Minibinder variants against a bacterial nitrate reductase

A protein surface that mixes oily side chains with polar groups poses a double problem: a partner has to cover the first while replacing the hydrogen bonds that the second made with water. This site on a bacterial nitrate reductase was such a surface. Every structure and binding outcome described here was predicted by computation, and none was measured.

The target sequence: MSNKHGRRGFFKEALSQILQPVAEILEKPDPAIVEMPAAMLLRPPGALPEEEFLEKCLRCGNCVKNCPAEAILPLESDDPGLMQTPYINPTLQPCVICDSLACMYVCPSGALQSVFAEDIAMGIAVFTADTCLRSKEITCTYCVDSCPIGEDAITFSPTGLVEVLTPGCTGCGVCQHVCPTSPKSIVIEPLR

The starting binder: QKKVYIKITPDSIYISEDEEEGREVSLEELLEYAKKNPDNLYIVVIEEYEPSKEVVGASKEVMLLLMKNGFELEAEFKNKPRRRQQ

Computed backbone of the complex, before any changes:
Amino acid sequence: MSNKHGRRGFFKEALSQILQPVAEILEKPDPAIVEMPAAMLLRPPGALPEEEFLEKCLRCGNCVKNCPAEAILPLESDDPGLMQTPYINPTLQPCVICDSLACMYVCPSGALQSVFAEDIAMGIAVFTADTCLRSKEITCTYCVDSCPIGEDAITFSPTGLVEVLTPGCTGCGVCQHVCPTSPKSIVIEPLR
Amino acid sequence: QKKVYIKITPDSIYISEDEEEGREVSLEELLEYAKKNPDNLYIVVIEEYEPSKEVVGASKEVMLLLMKNGFELEAEFKNKPRRRQQ
Repeated sequence: MSNKHGRRGFFKEALSQILQPVAEILEKPDPAIVEMPAAMLLRPPGALPEEEFLEKCLRCGNCVKNCPAEAILPLESDDPGLMQTPYINPTLQPCVICDSLACMYVCPSGALQSVFAEDIAMGIAVFTADTCLRSKEITCTYCVDSCPIGEDAITFSPTGLVEVLTPGCTGCGVCQHVCPTSPKSIVIEPLR
Repeated sequence: QKKVYIKITPDSIYISEDEEEGREVSLEELLEYAKKNPDNLYIVVIEEYEPSKEVVGASKEVMLLLMKNGFELEAEFKNKPRRRQQ
């Protein structure tokens, strides 16, 4: 450990703090078309764990074409291993836990496994109180009211904040979609 | 491009050009048909309300066979099963 390099570390940190706000303003991407790292990709319901999913997915697009909510998109990526794999961006259009679950039936390889709707586990909703309107004493119920599962997945705590109930949450992303804040105060962490 | 529809039932595989009527084929006959008609678009159709595991499995097997042999294939889910409460 060299204390003689403290000036270099301090200088780099100061430049990072100054440049980050400008870069963030200038590089705001179109939210309709966003490449996401593999760690952030939400897979359609029934997906195998990510490594097995990537091995089995044929990139055929059947799930994309047959989703009644049009939630499933083919990934545009420079990574050939991820290119054309199906994902969901809940901010744009979430899985709605539809009646058909056609995505599972039309997947020829089993990369999407057939499961009952109550066994769907795409991920878990993660609530951030700091940005939520309710922490600013503004009444908001959108995520709780819109959840396809209802009170078994999401409710209000005794303190009036949003509480996600892990056993019930499917990770579909409806709550993320309807959240009015930017950045969203509730987002899906994909199950890996 | 000519579209050929493939419908799988619990008993049989059917192919047709108009979706409404078709002829029964074996899996081997289907593959031979596709080899003679390699430029067709093959569409596997799942029509049953809450299709059985047998129909789903057979449909996936047909999709894989045709894709492995390089034929152009899509899948179509025509009827949406309804979830019934218990």

The binder met the target mainly through its second helix, which lay against target Tyr105, Val106 and Pro108, and its fourth strand, which ran past target Asn62, Lys65 and Asn66. Each mutant was made from the best design so far and compared with it, and only improvements were carried forward.

Ile46Glu changed a residue on the binder's third strand that rested on target Tyr105. What it did, basically, was sharply reduce predicted binding. No reliable bound arrangement emerged, probably because a carboxylate is costly to strip of water and press against an aromatic ring.

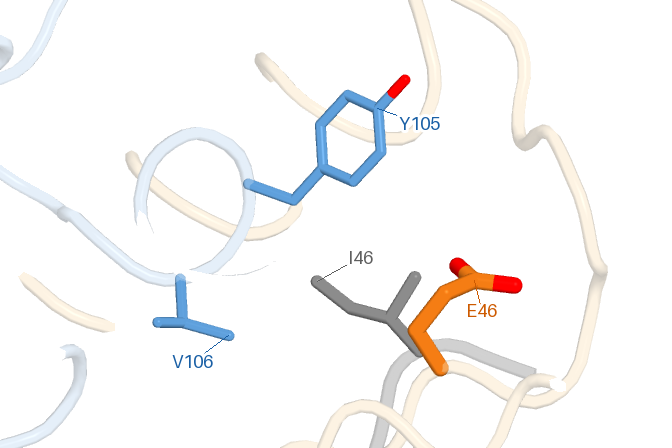
Ile46Glu laid onto the earlier pose, with the old side chain gray, the new one orange, and target Tyr105 and Val106 blue. Each close-up shows one of several predicted models, with close polar atoms joined by dashes; the text goes by what most predictions agree on, which may be fewer bonds.

Glu74Thr replaced a fourth-strand glutamate that lay against target Lys65 and formed a salt bridge with it. The way I read the prediction, this was a loss for binding. The threonine hydrogen-bonded to target Asn62, while binder Met67 gained target Pro108 and binder Phe77 lost target Ser100. The new bond apparently did not repay the missing charge pair.

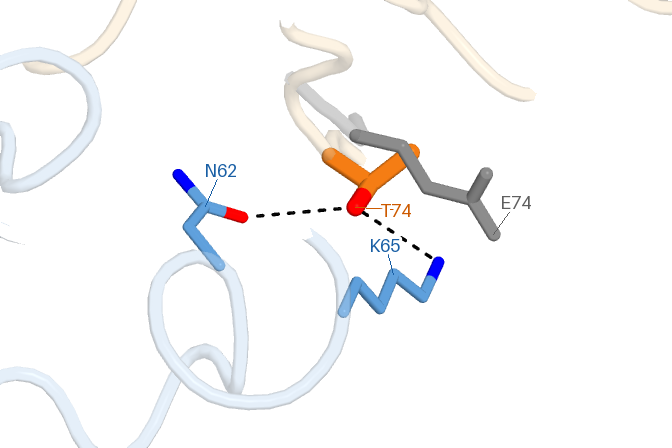
Glu74Thr with target Asn62 and Lys65.

Ala75Tyr altered the next binder residue, which touched target Asn62 and Val106 and made backbone hydrogen bonds to Asn62 and Asn66. The predicted binding verdict: worsened. The mutant could not be placed with confidence. A ring may have been hard to accommodate where the backbone came so close to the target.

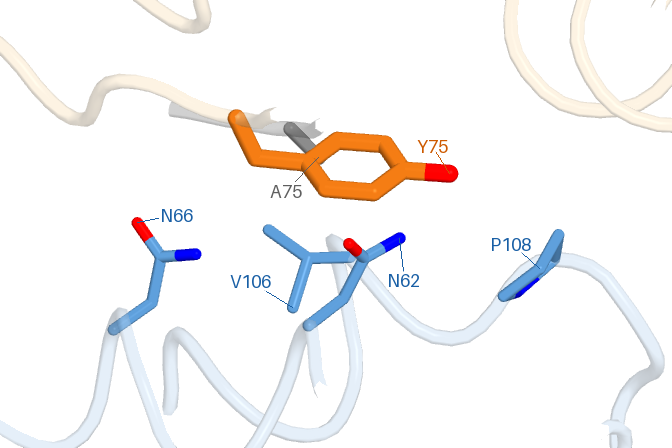
Ala75Tyr laid onto the earlier pose, with target Asn62, Asn66, Val106 and Pro108.

Met63Arg exchanged a second-helix methionine that sat against target Val106 and Pro108. The mutant was computed to be strongly detrimental, and it had no dependable binding geometry. Arginine is long and flexible like methionine, but its charged tip presumably suited this nonpolar patch poorly.

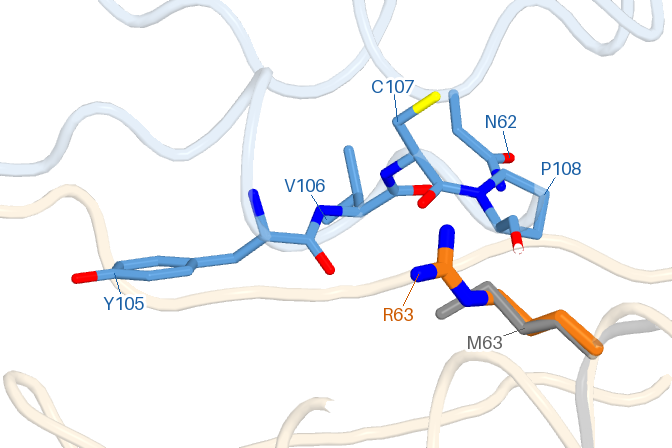
Met63Arg laid onto the earlier pose, with target residues including Val106 and Pro108.

Lys80Ala shortened a binder loop residue that had no lasting contact with the target. In essence, it left predicted binding about as it was. The alanine only grazed target Ser100, and the lysine side chain seemed to contribute little in this design. Lys80 stayed.

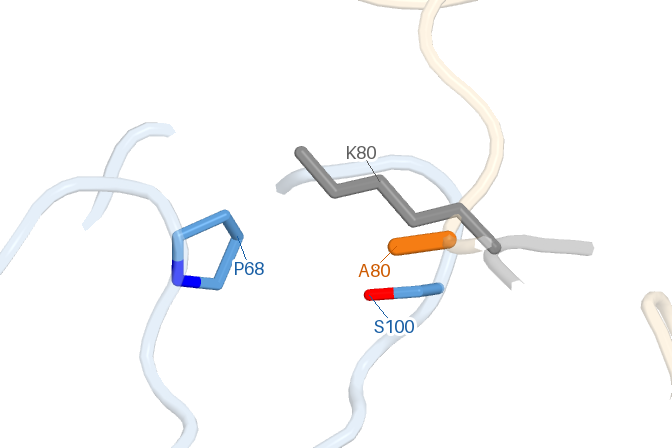
Lys80Ala with target Pro68 and Ser100.

Leu64Trp changed a second-helix leucine that leaned on target Pro108. As I saw it, this was a large loss for modelled binding. No trustworthy complex resulted. Both side chains are hydrophobic, so the size and shape of the indole were the likelier trouble.

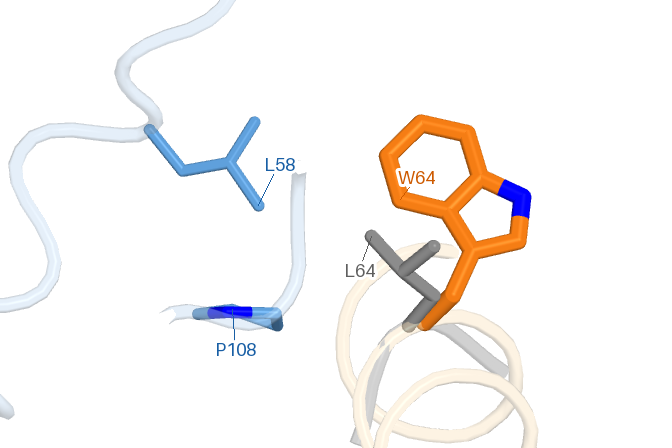
Leu64Trp laid onto the earlier pose, with target Leu58 and Pro108.

Ala75Leu put a branched side chain on the binder residue lying against target Asn62, Asn66 and Val106. The verdict on predicted binding: much worsened. The binder's placement became uncertain. Although leucine is chemically a good neighbor for valine, it probably lacked room here.

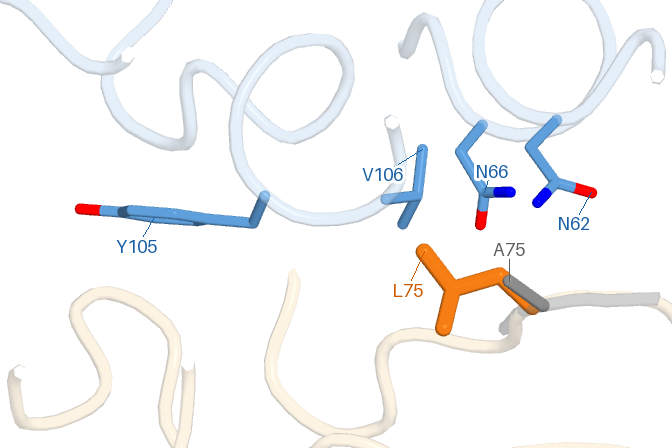
Ala75Leu laid onto the earlier pose, with target Asn62, Asn66, Tyr105 and Val106.

Ala75Glu placed an acid at that same position, beside the target's two asparagines and Val106. It was predicted to be strongly detrimental, again without a convincing complex. All three replacements were larger than alanine, which suggested crowding that disturbed the backbone hydrogen bonds. Size alone did not explain why tyrosine cost the least.

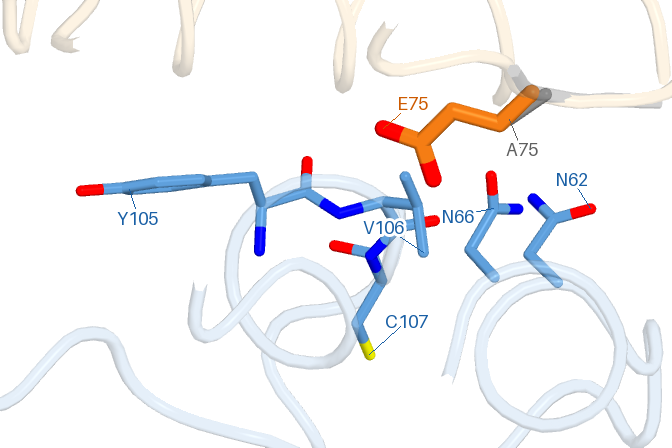
Ala75Glu laid onto the earlier pose, with target residues including Asn62, Asn66 and Val106.

Leu73Val changed a fourth-strand residue that had no regular partner on the target. What it did, basically, was boost predicted binding, and this mutant became the best design so far. The valine had no regular partner either, but binder Met67 gained target Pro108 while binder Met63 lost target Val106. Valine favors strand conformations, so it may have acted indirectly by steadying the strand that carried Glu74 and Ala75.

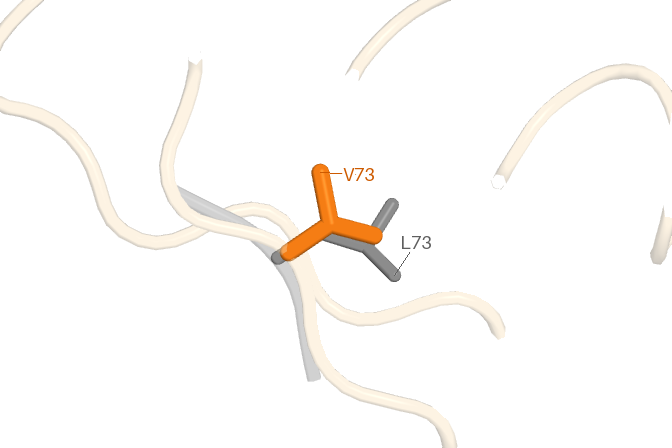
Leu73Val, with no target residue close enough to be drawn.

Lys60Met, made with Val73 now in place, replaced a second-helix lysine that hydrogen-bonded to the backbone of target Met104 and Cys107 and lay along Tyr105, Cys107 and Pro108. To my eye, the prediction showed a heavy loss for binding. The mutant found no reliable placement. Methionine can mimic lysine's hydrocarbon stem but cannot donate hydrogen bonds to backbone carbonyls, so the amino group was probably an anchor.

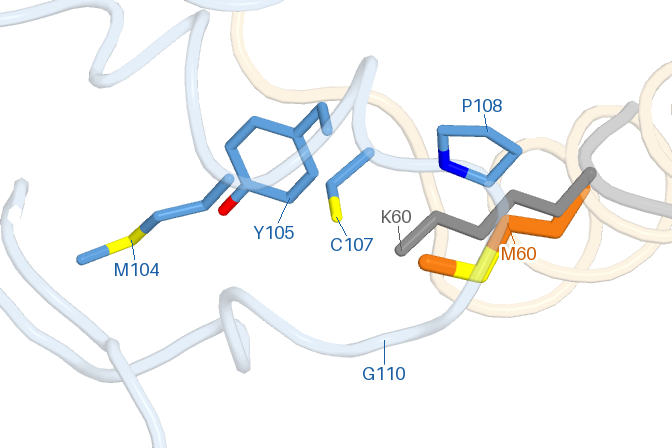
Lys60Met with target Met104, Tyr105, Cys107, Pro108 and Gly110.

Val73Lys replaced the binder's newly adopted valine, which had no steady hold on the target. The computed binding verdict: worsened. The binder took up a different pose, with the backbone of Lys73 hydrogen-bonded to target Lys65. Lysine, like leucine, favors strands less than valine does, and may have supported the earlier arrangement less well.

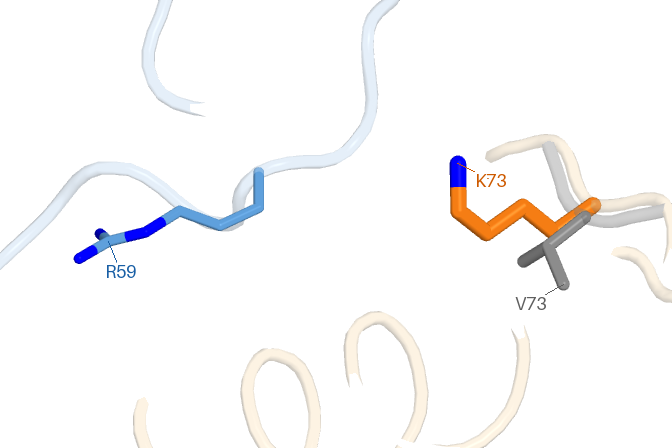
Val73Lys with target Arg59, the old binder laid onto the new pose.

Arg84Glu reversed a charge near the binder's C terminus, at a loop residue without a consistent target contact. The change was predicted to be inconsequential and was not kept. The glutamate found no partner either, which likely explained why its charge mattered so little.

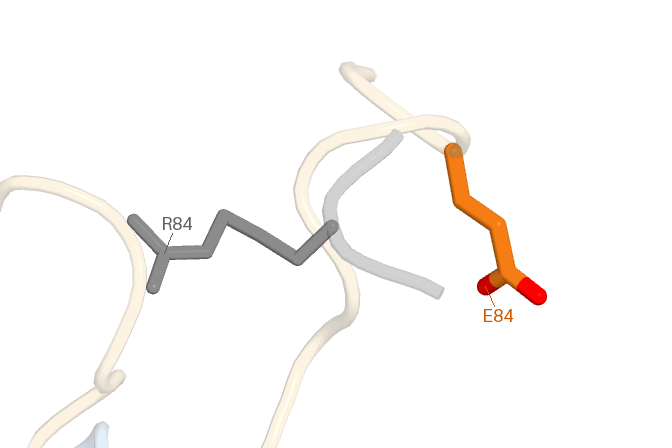
Arg84Glu, the old binder laid onto the new pose, with no target residue near enough to draw.

Glu74Arg reversed the charge of the binder residue paired with target Lys65. Its effect, basically, was to cut predicted binding severely. The arginine brought a positive charge close to that lysine, and the pose shifted. Together with the threonine mutant, this suggested a simple order: attraction was best, a neutral side chain worse, and repulsion worst.

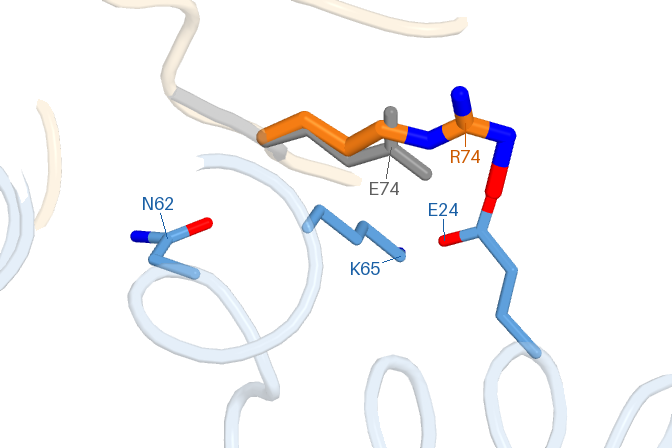
Glu74Arg with target Glu24, Asn62 and Lys65, the old binder laid onto the new pose.

Pro81Gly swapped a binder loop proline, which made no sustained contact with the target, for the most flexible residue. The way I saw it, this was a gain for predicted binding, and Gly81 joined Val73 in the best design so far. The glycine made no sustained contact either, so the contacts did not explain the gain. Removing the proline ring may have let the loop relax.

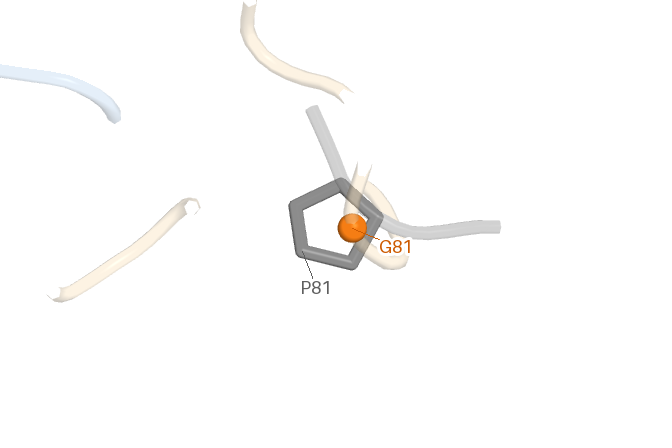
Pro81Gly, with no target residue close enough to be drawn.

Leu64Glu put an acid in place of the binder leucine resting on target Pro108. The verdict on modelled binding: worsened. The glutamate only brushed target Leu58, Pro108 and Ser109, although binder Ile46 and Phe77 both gained contact with target Val106. Those additions apparently could not make up for the leucine's nonpolar fit.

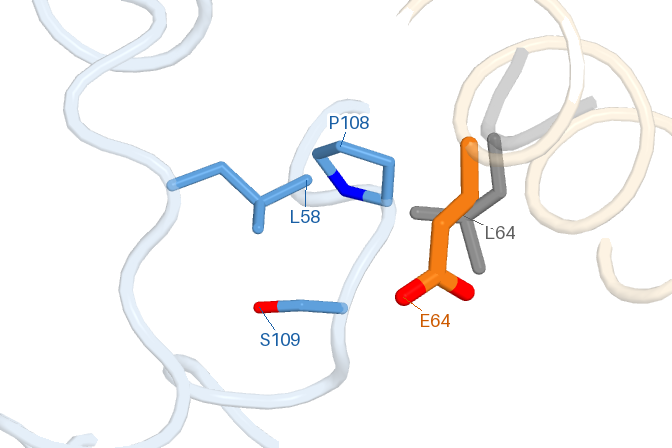
Leu64Glu with target Leu58, Pro108 and Ser109.

Leu64Phe gave that same neighbor of target Pro108 an aromatic ring. The mutant came out as strongly detrimental in the prediction. The ring lay against target Leu58 instead of Pro108, and binder Met67 picked up target Cys60. Both aromatic replacements had cost more than glutamate, so this position seemed less tolerant of bulk than of charge.

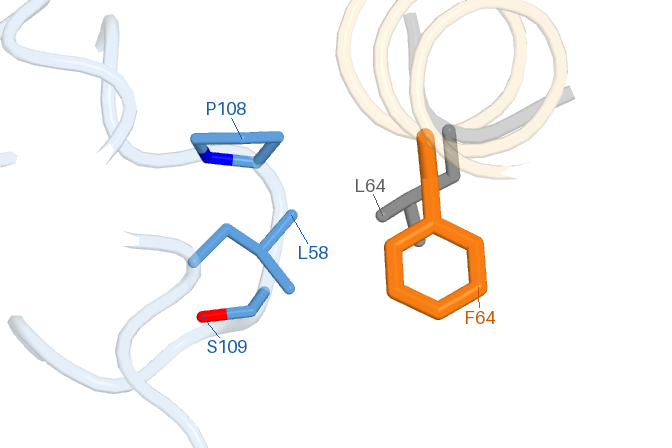
Leu64Phe with target Leu58, Pro108 and Ser109.

Met63Val shortened the binder methionine, which at this stage touched target Pro108. What it did was greatly reduce expected binding. The pose shifted, the valine merely skimmed target Leu58, Arg59 and Cys60, and binder Met67 lost Pro108. Taken with the arginine mutant, this implied a need for both reach and nonpolar character, though valine's poor fit to helices may also have contributed.

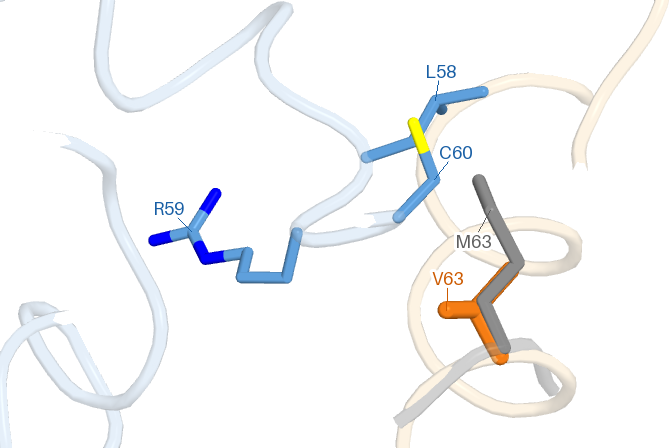
Met63Val with target Leu58, Arg59 and Cys60, the old binder laid onto the new pose.

Glu76Asp removed one methylene from a fourth-strand residue that lightly touched target Asn66. I read this as a gain for predicted binding, and the replacement was kept. The aspartate still only grazed Asn66, but the following loop engaged: binder Lys80 settled against target Asn66 and made a backbone hydrogen bond to Ser100, and binder Arg84 made one to target Asp99. Meanwhile binder Ile46 lost target Tyr105, and binder Phe77 lost target Ser100. The loop contacts plausibly outweighed these losses, though how the shorter acid encouraged them was unclear.

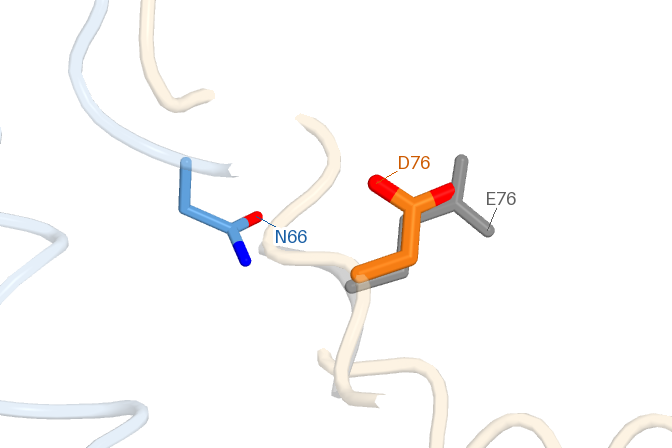
Glu76Asp with target Asn66.

The best design overall was Leu73Val/Glu76Asp/Pro81Gly, which had a confidently modelled interface and was predicted to bind far better than the start.

Its sequence: QKKVYIKITPDSIYISEDEEEGREVSLEELLEYAKKNPDNLYIVVIEEYEPSKEVVGASKEVMLLLMKNGFEVEADFKNKGRRRQQ

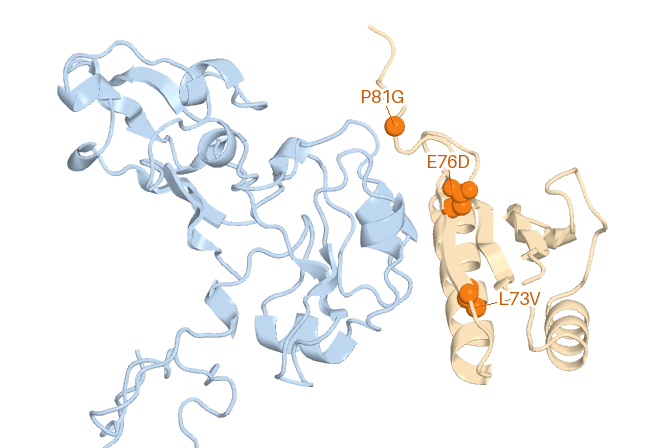
The whole final complex, with the target pale blue, the binder pale orange, and the side chains that differ from the start as orange spheres.

On the binder's helix, the predictions favored a lysine at 60 to hydrogen-bond to the backbone of target Met104 and Cys107, and a long, nonpolar methionine at 63 to cover Val106 and Pro108. Leucine was preferred at 64, although it was not among the final contacts. Binder Pro51, Val56 and Phe77 surrounded target Tyr105, and binder Met67 covered target Cys60 and Pro108, but alternatives at these positions went untested.

On the fourth strand, the predictions favored an acid at 74 facing target Lys65, and a small alanine at 75, where the backbone bonded to target Asn62 and Asn66. They also favored Val73, Asp76 and Gly81, which had little or no contact themselves, in a design whose loop reached target Asp99 and Ser100. They disfavored charge at 46, 63 or 64, aromatic bulk at 64, a short branched residue at 63, loss of the amino group at 60, lysine at 73, a neutral or especially a positive residue at 74, and larger side chains at 75.